# Fitting a nanobody to a Vibrio S24 family peptidase

The target is an S24 family peptidase from Vibrio, possibly a single domain of it. Its binding site combines largely hydrophobic strand residues with loops, including the C-terminal tail.

Target sequence: MAEFGLAPNCAAIIYVDGNSMESTLSHKDRLLVDTRELQHPVTDGVYVIRIDDAVYVKRLKWNIPKGIYQVISDNPTYESFEINHKNGRNFKIIGKAIAPVFKKIF

Starting nanobody: EVQLVESGGGLVQPGRSLTLSCAASGFTVSTRSMGWYRQAPGKQRELVAAIFGSITEYADSVKGRFTISRDNAKNSIYLQMNSLRPEDTALYYCAAEAYSGLRSRPYWGQGTQVTVSS

Computed backbone of the complex, before any changes:
Amino acid sequence: MAEFGLAPNCAAIIYVDGNSMESTLSHKDRLLVDTRELQHPVTDGVYVIRIDDAVYVKRLKWNIPKGIYQVISDNPTYESFEINHKNGRNFKIIGKAIAPVFKKIF
Amino acid sequence: EVQLVESGGGLVQPGRSLTLSCAASGFTVSTRSMGWYRQAPGKQRELVAAIFGSITEYADSVKGRFTISRDNAKNSIYLQMNSLRPEDTALYYCAAEAYSGLRSRPYWGQGTQVTVSS
Repeated sequence: MAEFGLAPNCAAIIYVDGNSMESTLSHKDRLLVDTRELQHPVTDGVYVIRIDDAVYVKRLKWNIPKGIYQVISDNPTYESFEINHKNGRNFKIIGKAIAPVFKKIF
Repeated sequence: EVQLVESGGGLVQPGRSLTLSCAASGFTVSTRSMGWYRQAPGKQRELVAAIFGSITEYADSVKGRFTISRDNAKNSIYLQMNSLRPEDTALYYCAAEAYSGLRSRPYWGQGTQVTVSS
């Protein structure tokens, strides 16, 4: 049975804050984020996540042998880490970054 | 091949209205972010309005006066421009977002001129 009441809020536009995803994303880049419910484990990609009340834009990769996510900063000066979505910290995947939003100036 | 063809520009008096149209071919408008940009002489090309899914966005200078819309059956987008002002004078471009991953690579139409003058 189809879920109703989520269609108008299936997506959001967010601004990138910081440089941890350089050169994939730059500070103040705009992203279209699909906020629909995700099936675990999520596919490899760029996500908006919350860890302990802080929000991040990171690459997630599911590590099949370990059964955990790798949380990857595309900027190599930032440390990547692993997080266990079941018994780790307060971790939530808010949505998947699916497209850039048009630049205001060309 | 992707093509975007704008139409509906012209010379109008301040306070009047125009509707711009953009007919797309080579892709389906509902599958892409679509938008209108404008460029006045000596200025950068600036975003006027965008539509993606059910979400719309407008430049502050046009908010409340301009409305972007999409007609999937005609594979087209439109820009309804009300209460036109001389500062709206520009070449108006239709754009379709193409991208590789999260990098933006828009396609452009040829533009349609809007001139707002007494």

Every structure and outcome here is computed, and nothing has been measured in a laboratory. Numbering is sequential along each chain, not an antibody scheme, and residues belong to the nanobody unless marked as the target's.

At the start, the nanobody's framework lies along the target's tail, and all three binding loops (CDR1 to CDR3) meet target Phe102.

## 1. Glu57→Arg

What does Glu57→Arg, a charge reversal in CDR2, do to the starting design?

Prediction: Computed binding goes down sharply. Glu57 forms a salt bridge with target Arg30, whereas the variant cannot be placed reliably. Facing one arginine with another probably turns attraction into repulsion.

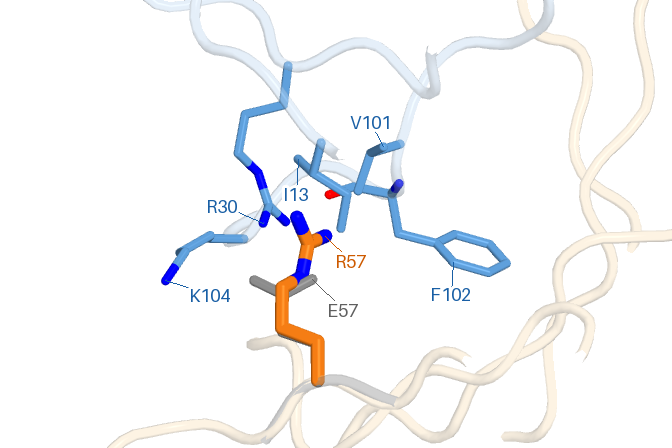
Glu57→Arg on the earlier pose near target Arg30 and Lys104, with the old side chain gray, the new one orange and target residues blue. Each close-up shows one of several predicted models, with close polar atoms joined by dashes; the text goes by what most predictions agree on, which may be fewer bonds.

## 2. Ile55→Ser

How does Ile55→Ser, also in CDR2, compare with the start?

Prediction: The modelled interaction gets weaker. Ile55 rests against target Ala11, a hydrophobic contact that small, polar serine would probably lose, though the variant's pose is uncertain.

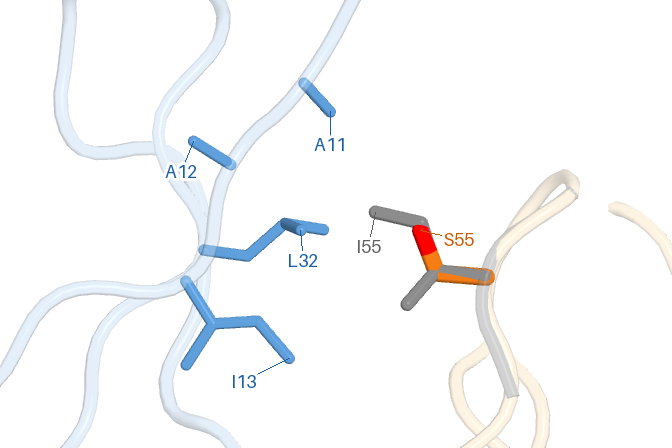
Ile55→Ser on the earlier pose, near target Ala11 and Ile13.

## 3. Ala96→Lys + Pro106→Thr

What follows from Ala96→Lys + Pro106→Thr in CDR3?

Prediction: Predicted affinity falls. In the starting design, Ala96 only grazes target Phe102, while Pro106 lies against target Phe106. With two mutations and no dependable pose, neither the added charge nor the lost ring can be singled out.

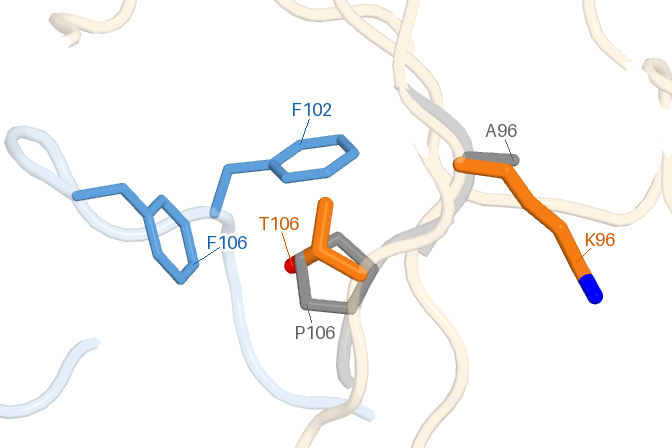
Ala96→Lys + Pro106→Thr on the earlier pose, near target Phe102 and Phe106.

## 4. Gly35→Ser + Phe52→Trp

Does enlarging a residue each in CDR1 and CDR2, with Gly35→Ser + Phe52→Trp, help or hurt?

Prediction: The variant comes out far behind in the prediction. Gly35 brushes target Phe102 and Phe52 contacts target Leu32, but no clear binding mode emerges after the change. Either larger side chain might crowd the interface.

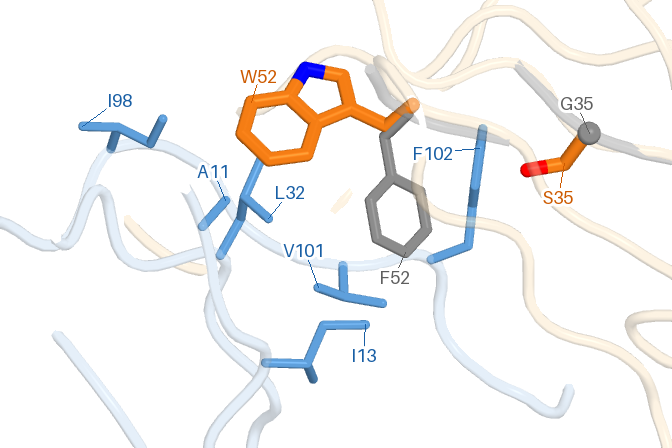
Gly35→Ser + Phe52→Trp on the earlier pose, near target Leu32 and Phe102.

## 5. Gly35→Arg

How does Gly35→Arg fare as a single mutation?

Prediction: The modelled interaction gets much weaker, and the pose becomes unreliable. Glycine, which has no side chain, sits at the edge of target Phe102. A long, charged arginine probably finds little room beside that ring.

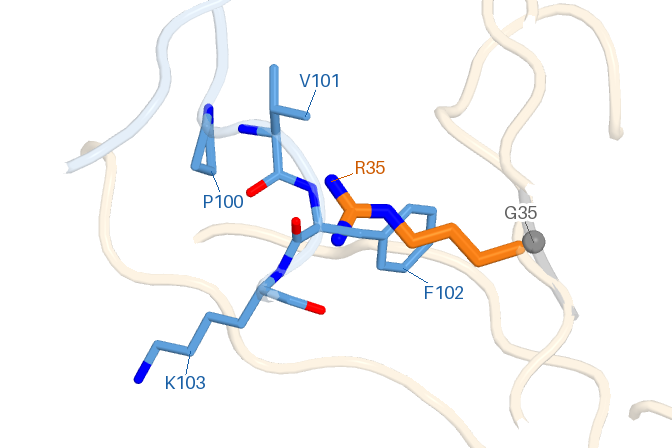
Gly35→Arg on the earlier pose, near target Val101 and Phe102.

## 6. Phe52→Tyr

What is the effect of adding a hydroxyl in CDR2 through Phe52→Tyr?

Prediction: Predicted affinity rises. Where Phe52 touches target Leu32, Tyr52 meets target Ile13, Val101 and Phe102 and hydrogen-bonds to the backbone of the last. Tyr99 also gains contact with target Phe4. Tyrosine seems to suit this spot by combining aromatic packing with a polar anchor. This variant becomes the running best.

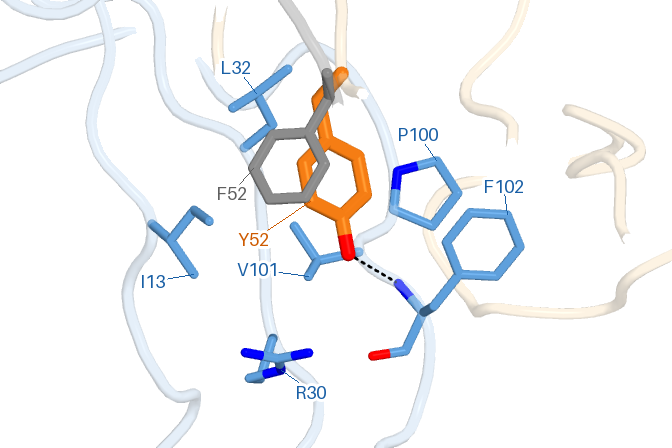
Phe52→Tyr among target Ile13, Leu32, Val101 and Phe102.

## 7. Tyr52→Ala + Arg103→Asn

How does the new running best respond to Tyr52→Ala + Arg103→Asn, in CDR2 and CDR3?

Prediction: Computed binding goes down steeply, leaving no trustworthy pose. Alanine lacks the ring and hydroxyl that Tyr52 uses. Arg103 contacts target Thr24, hydrogen-bonds to target Ser26 and makes a salt bridge with target Asp29, which neutral asparagine cannot form. Either loss could matter.

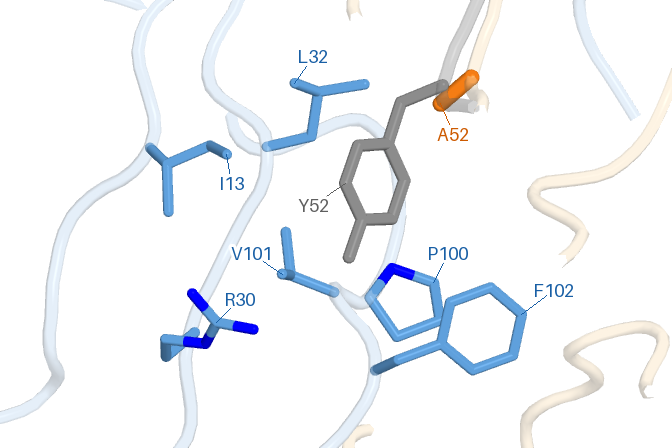
Tyr52→Ala on the earlier pose, near target Ile13, Val101 and Phe102.

## 8. Ser33→Thr + Gly35→Gln

Which way does Ser33→Thr + Gly35→Gln in CDR1 move the design?

Prediction: Predicted affinity falls a long way. Ser33 sits against target Phe102 and Gly35 skims it, while the new contacts are uncertain. Crowding at position 35 would fit the earlier variants there, although threonine may contribute.

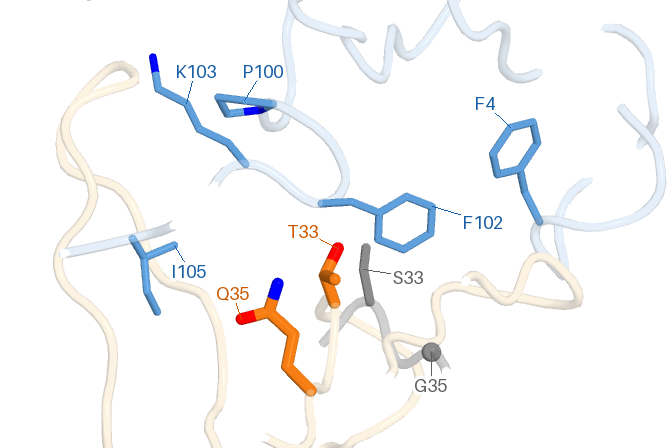
Ser33→Thr + Gly35→Gln near target Pro100, Phe102 and Lys103.

## 9. Arg103→Asn

What does Arg103→Asn do on its own?

Prediction: It comes out behind in the prediction. Asn103 still touches target Thr24 but loses the bonds to target Ser26 and Asp29, presumably for lack of reach and charge. Tyr99 also lets go of target Phe4. The drop is smaller than in variant 7, suggesting that removing Tyr52 carries its own cost.

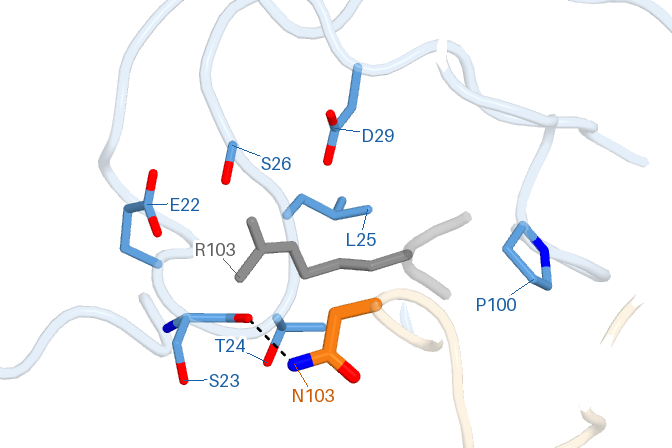
Arg103→Asn near target Thr24, Ser26 and Asp29.

## 10. Ser33→Asp + Tyr52→Asp

What happens when Ser33→Asp + Tyr52→Asp introduces two acidic side chains?

Prediction: The modelled interaction gets far weaker. Between them, the original residues contact target Ile13, Val101 and Phe102, and the variant finds no convincing placement. Burying carboxylates against such nonpolar groups is probably costly, as is losing the tyrosine ring.

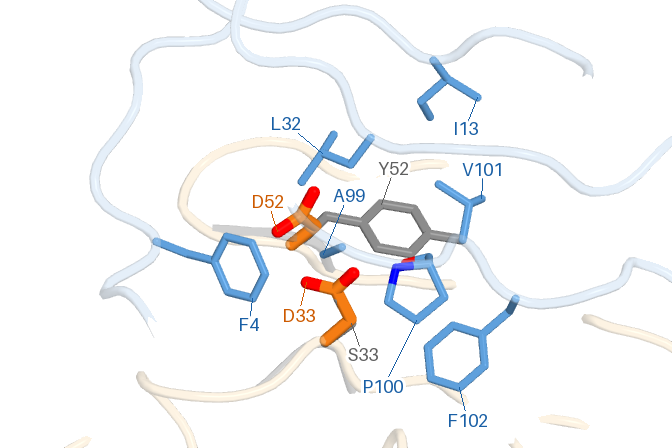
Ser33→Asp + Tyr52→Asp on the earlier pose, near target Ile13, Val101 and Phe102.

## 11. Ser30→Asn + Arg103→Asn

Where does Ser30→Asn + Arg103→Asn, in CDR1 and CDR3, stand against the running best?

Prediction: It comes out far behind in the prediction, with its pose in doubt. Arg103→Asn alone costs less, so Asn30 appears to add to the damage. Ser30 has only glancing contact with target Glu3 and Phe4, which does not explain why.

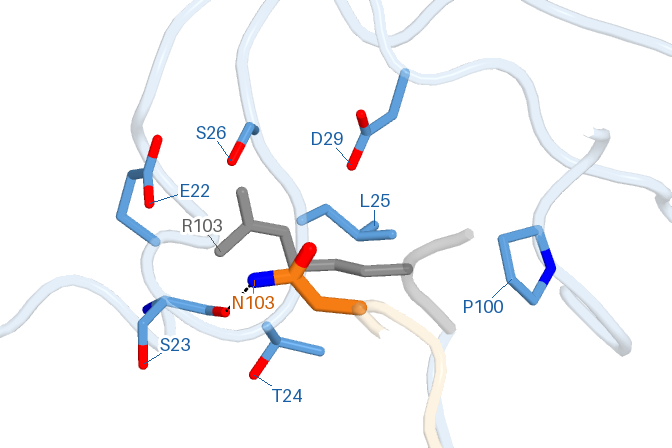
Arg103→Asn in this variant, near target Thr24, Ser26 and Asp29.

## 12. Ser33→Val + Pro106→Gln

What comes of Ser33→Val + Pro106→Gln, again in CDR1 and CDR3?

Prediction: Computed binding goes up greatly. Val33 keeps serine's contact with target Phe102 and adds target Val101, plausibly a better hydrophobic match. Gln106 retains proline's contact with target Phe106 but not with target Phe102.

The whole pose also shifts. Thr31 now meets target Gly5 and Leu6, with a backbone hydrogen bond to the latter, while Tyr37 and Leu47 leave target Phe102. Tyr52 parts from target Val101 and now hydrogen-bonds to the backbone of target Leu6. Neither mutation can take sole credit, and both join Tyr52 in the running best.

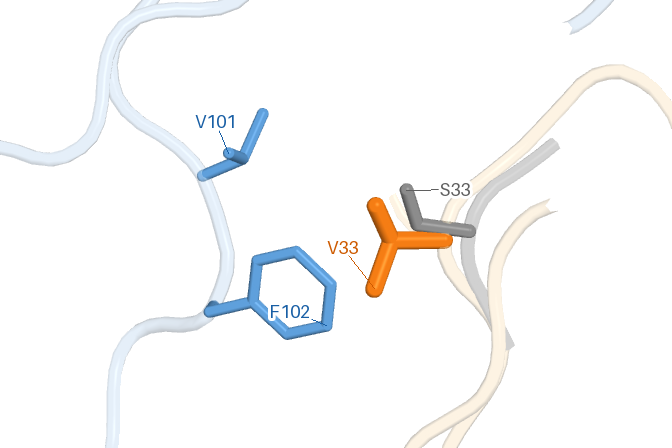
Ser33→Val beside target Val101 and Phe102, with the old binder laid onto the new pose.

## 13. Tyr99→Phe + Ser104→Val

How does removing two CDR3 hydroxyls, through Tyr99→Phe + Ser104→Val, affect this design?

Prediction: Predicted affinity falls sharply. Phe99 keeps tyrosine's contacts with target Leu32, Ile98, Ala99 and Val101, but loses target Phe4 and Gly5, including a backbone hydrogen bond. Val104 touches target Pro100 without serine's hydrogen bond to its backbone. Thr31 and Ser100 also lose contacts with the target's N-terminal segment, suggesting a looser hold there that new contacts by Ile55 and Leu102 do not offset.

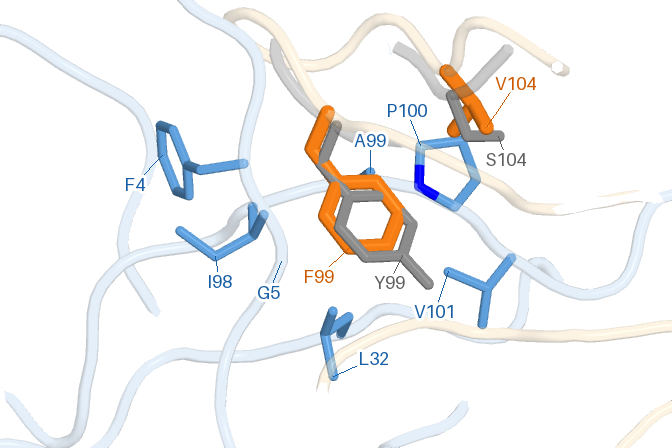
Tyr99→Phe + Ser104→Val near target Phe4, Gly5 and Pro100.

## 14. Thr31→Ser + Tyr52→Met

What results from Thr31→Ser + Tyr52→Met in CDR1 and CDR2?

Prediction: The modelled interaction gets much weaker, and no reliable pose remains. Both original residues hydrogen-bond to the backbone of target Leu6, and Tyr52 nestles against target Pro8, Ala11, Ile13 and Leu32. Serine could keep Thr31's backbone bond, whereas methionine has no hydroxyl, making position 52 the likelier, though unproven, cause.

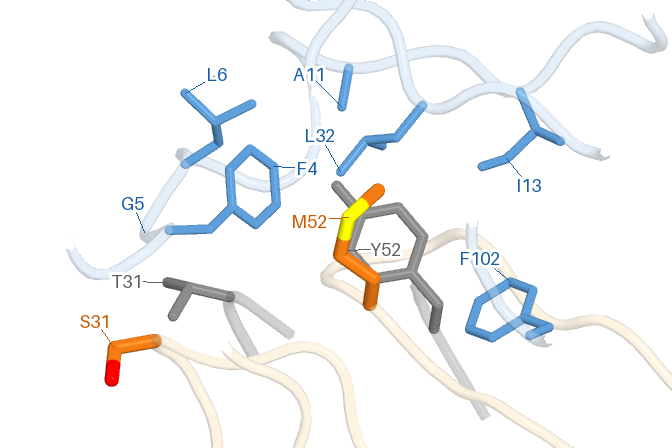
Thr31→Ser + Tyr52→Met near target Gly5, Leu6, Ile13 and Leu32.

## 15. Leu102→Val + Tyr107→Phe

How does the conservative CDR3 pair Leu102→Val + Tyr107→Phe perform?

Prediction: Computed binding goes down. Val102 keeps target Val46 and adds target Thr24, but gives up leucine's contact with target Ala97 and its backbone bond to target Ile98. Phe107 loses tyrosine's packing and hydrogen bond with target Glu3, which Ser100 also releases. The shorter side chain, the missing hydroxyl or both may be responsible.

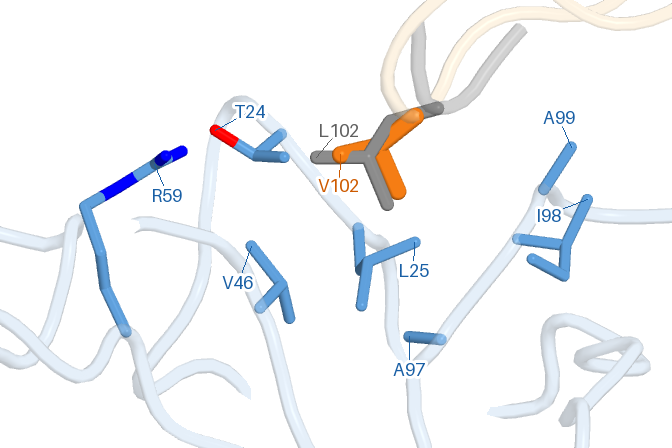
Leu102→Val near target Thr24, Val46, Ala97 and Ile98.

## 16. Glu97→Phe

What does Glu97→Phe, an acid-to-aromatic swap in CDR3, bring?

Prediction: Predicted affinity falls steeply. Glu97 lies against target Val101 and hydrogen-bonds to the backbone of target Phe102. The variant's placement is unresolved, but a phenyl ring cannot make that bond and may be too bulky.

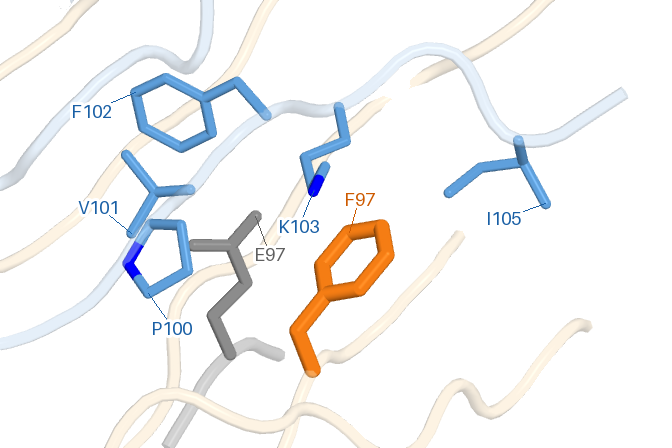
Glu97→Phe near target Pro100, Val101 and Phe102.

## What the target wants from a binder

The best design overall is variant 12. It carries Ser33→Val + Phe52→Tyr + Pro106→Gln and comes out far ahead of the start in the prediction, with a confidently modelled interface.

Final nanobody: EVQLVESGGGLVQPGRSLTLSCAASGFTVSTRVMGWYRQAPGKQRELVAAIYGSITEYADSVKGRFTISRDNAKNSIYLQMNSLRPEDTALYYCAAEAYSGLRSRQYWGQGTQVTVSS

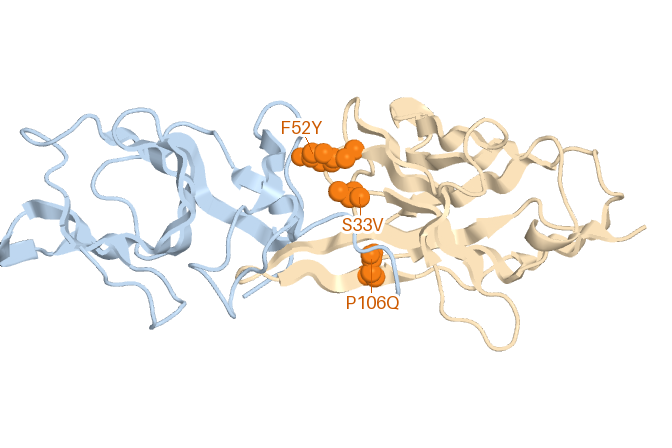
The final complex, with the target pale blue, the binder pale orange and side chains that differ from the start as orange spheres.

The predictions favor hydrophobic packing secured by hydrogen bonds to the target's backbone. Framework residues Tyr37, Gln44, Arg45, Leu47 and Trp108 hold the target's tail, though none is varied here. Tyrosine is the preferred residue at position 52, offering both ring and hydroxyl. Valine at 33, against target Val101 and Phe102, is favored together with glutamine at 106.

They also favor keeping an acid at 57 for target Arg30 and Lys104, and glutamate at 97 for the target's backbone. Thr31, Tyr99, Leu102, Ser104 and Tyr107 look worth retaining, on the evidence of paired mutations only. Hydrophobic Ile55 and basic Arg103 are preferred before the pose shifts, but are not among the final contacts.

The changes to avoid, by these predictions, are larger residues at Gly35, positive charge at 57, acids at 33 and 52 together, and trading hydrogen-bonding side chains for purely nonpolar ones.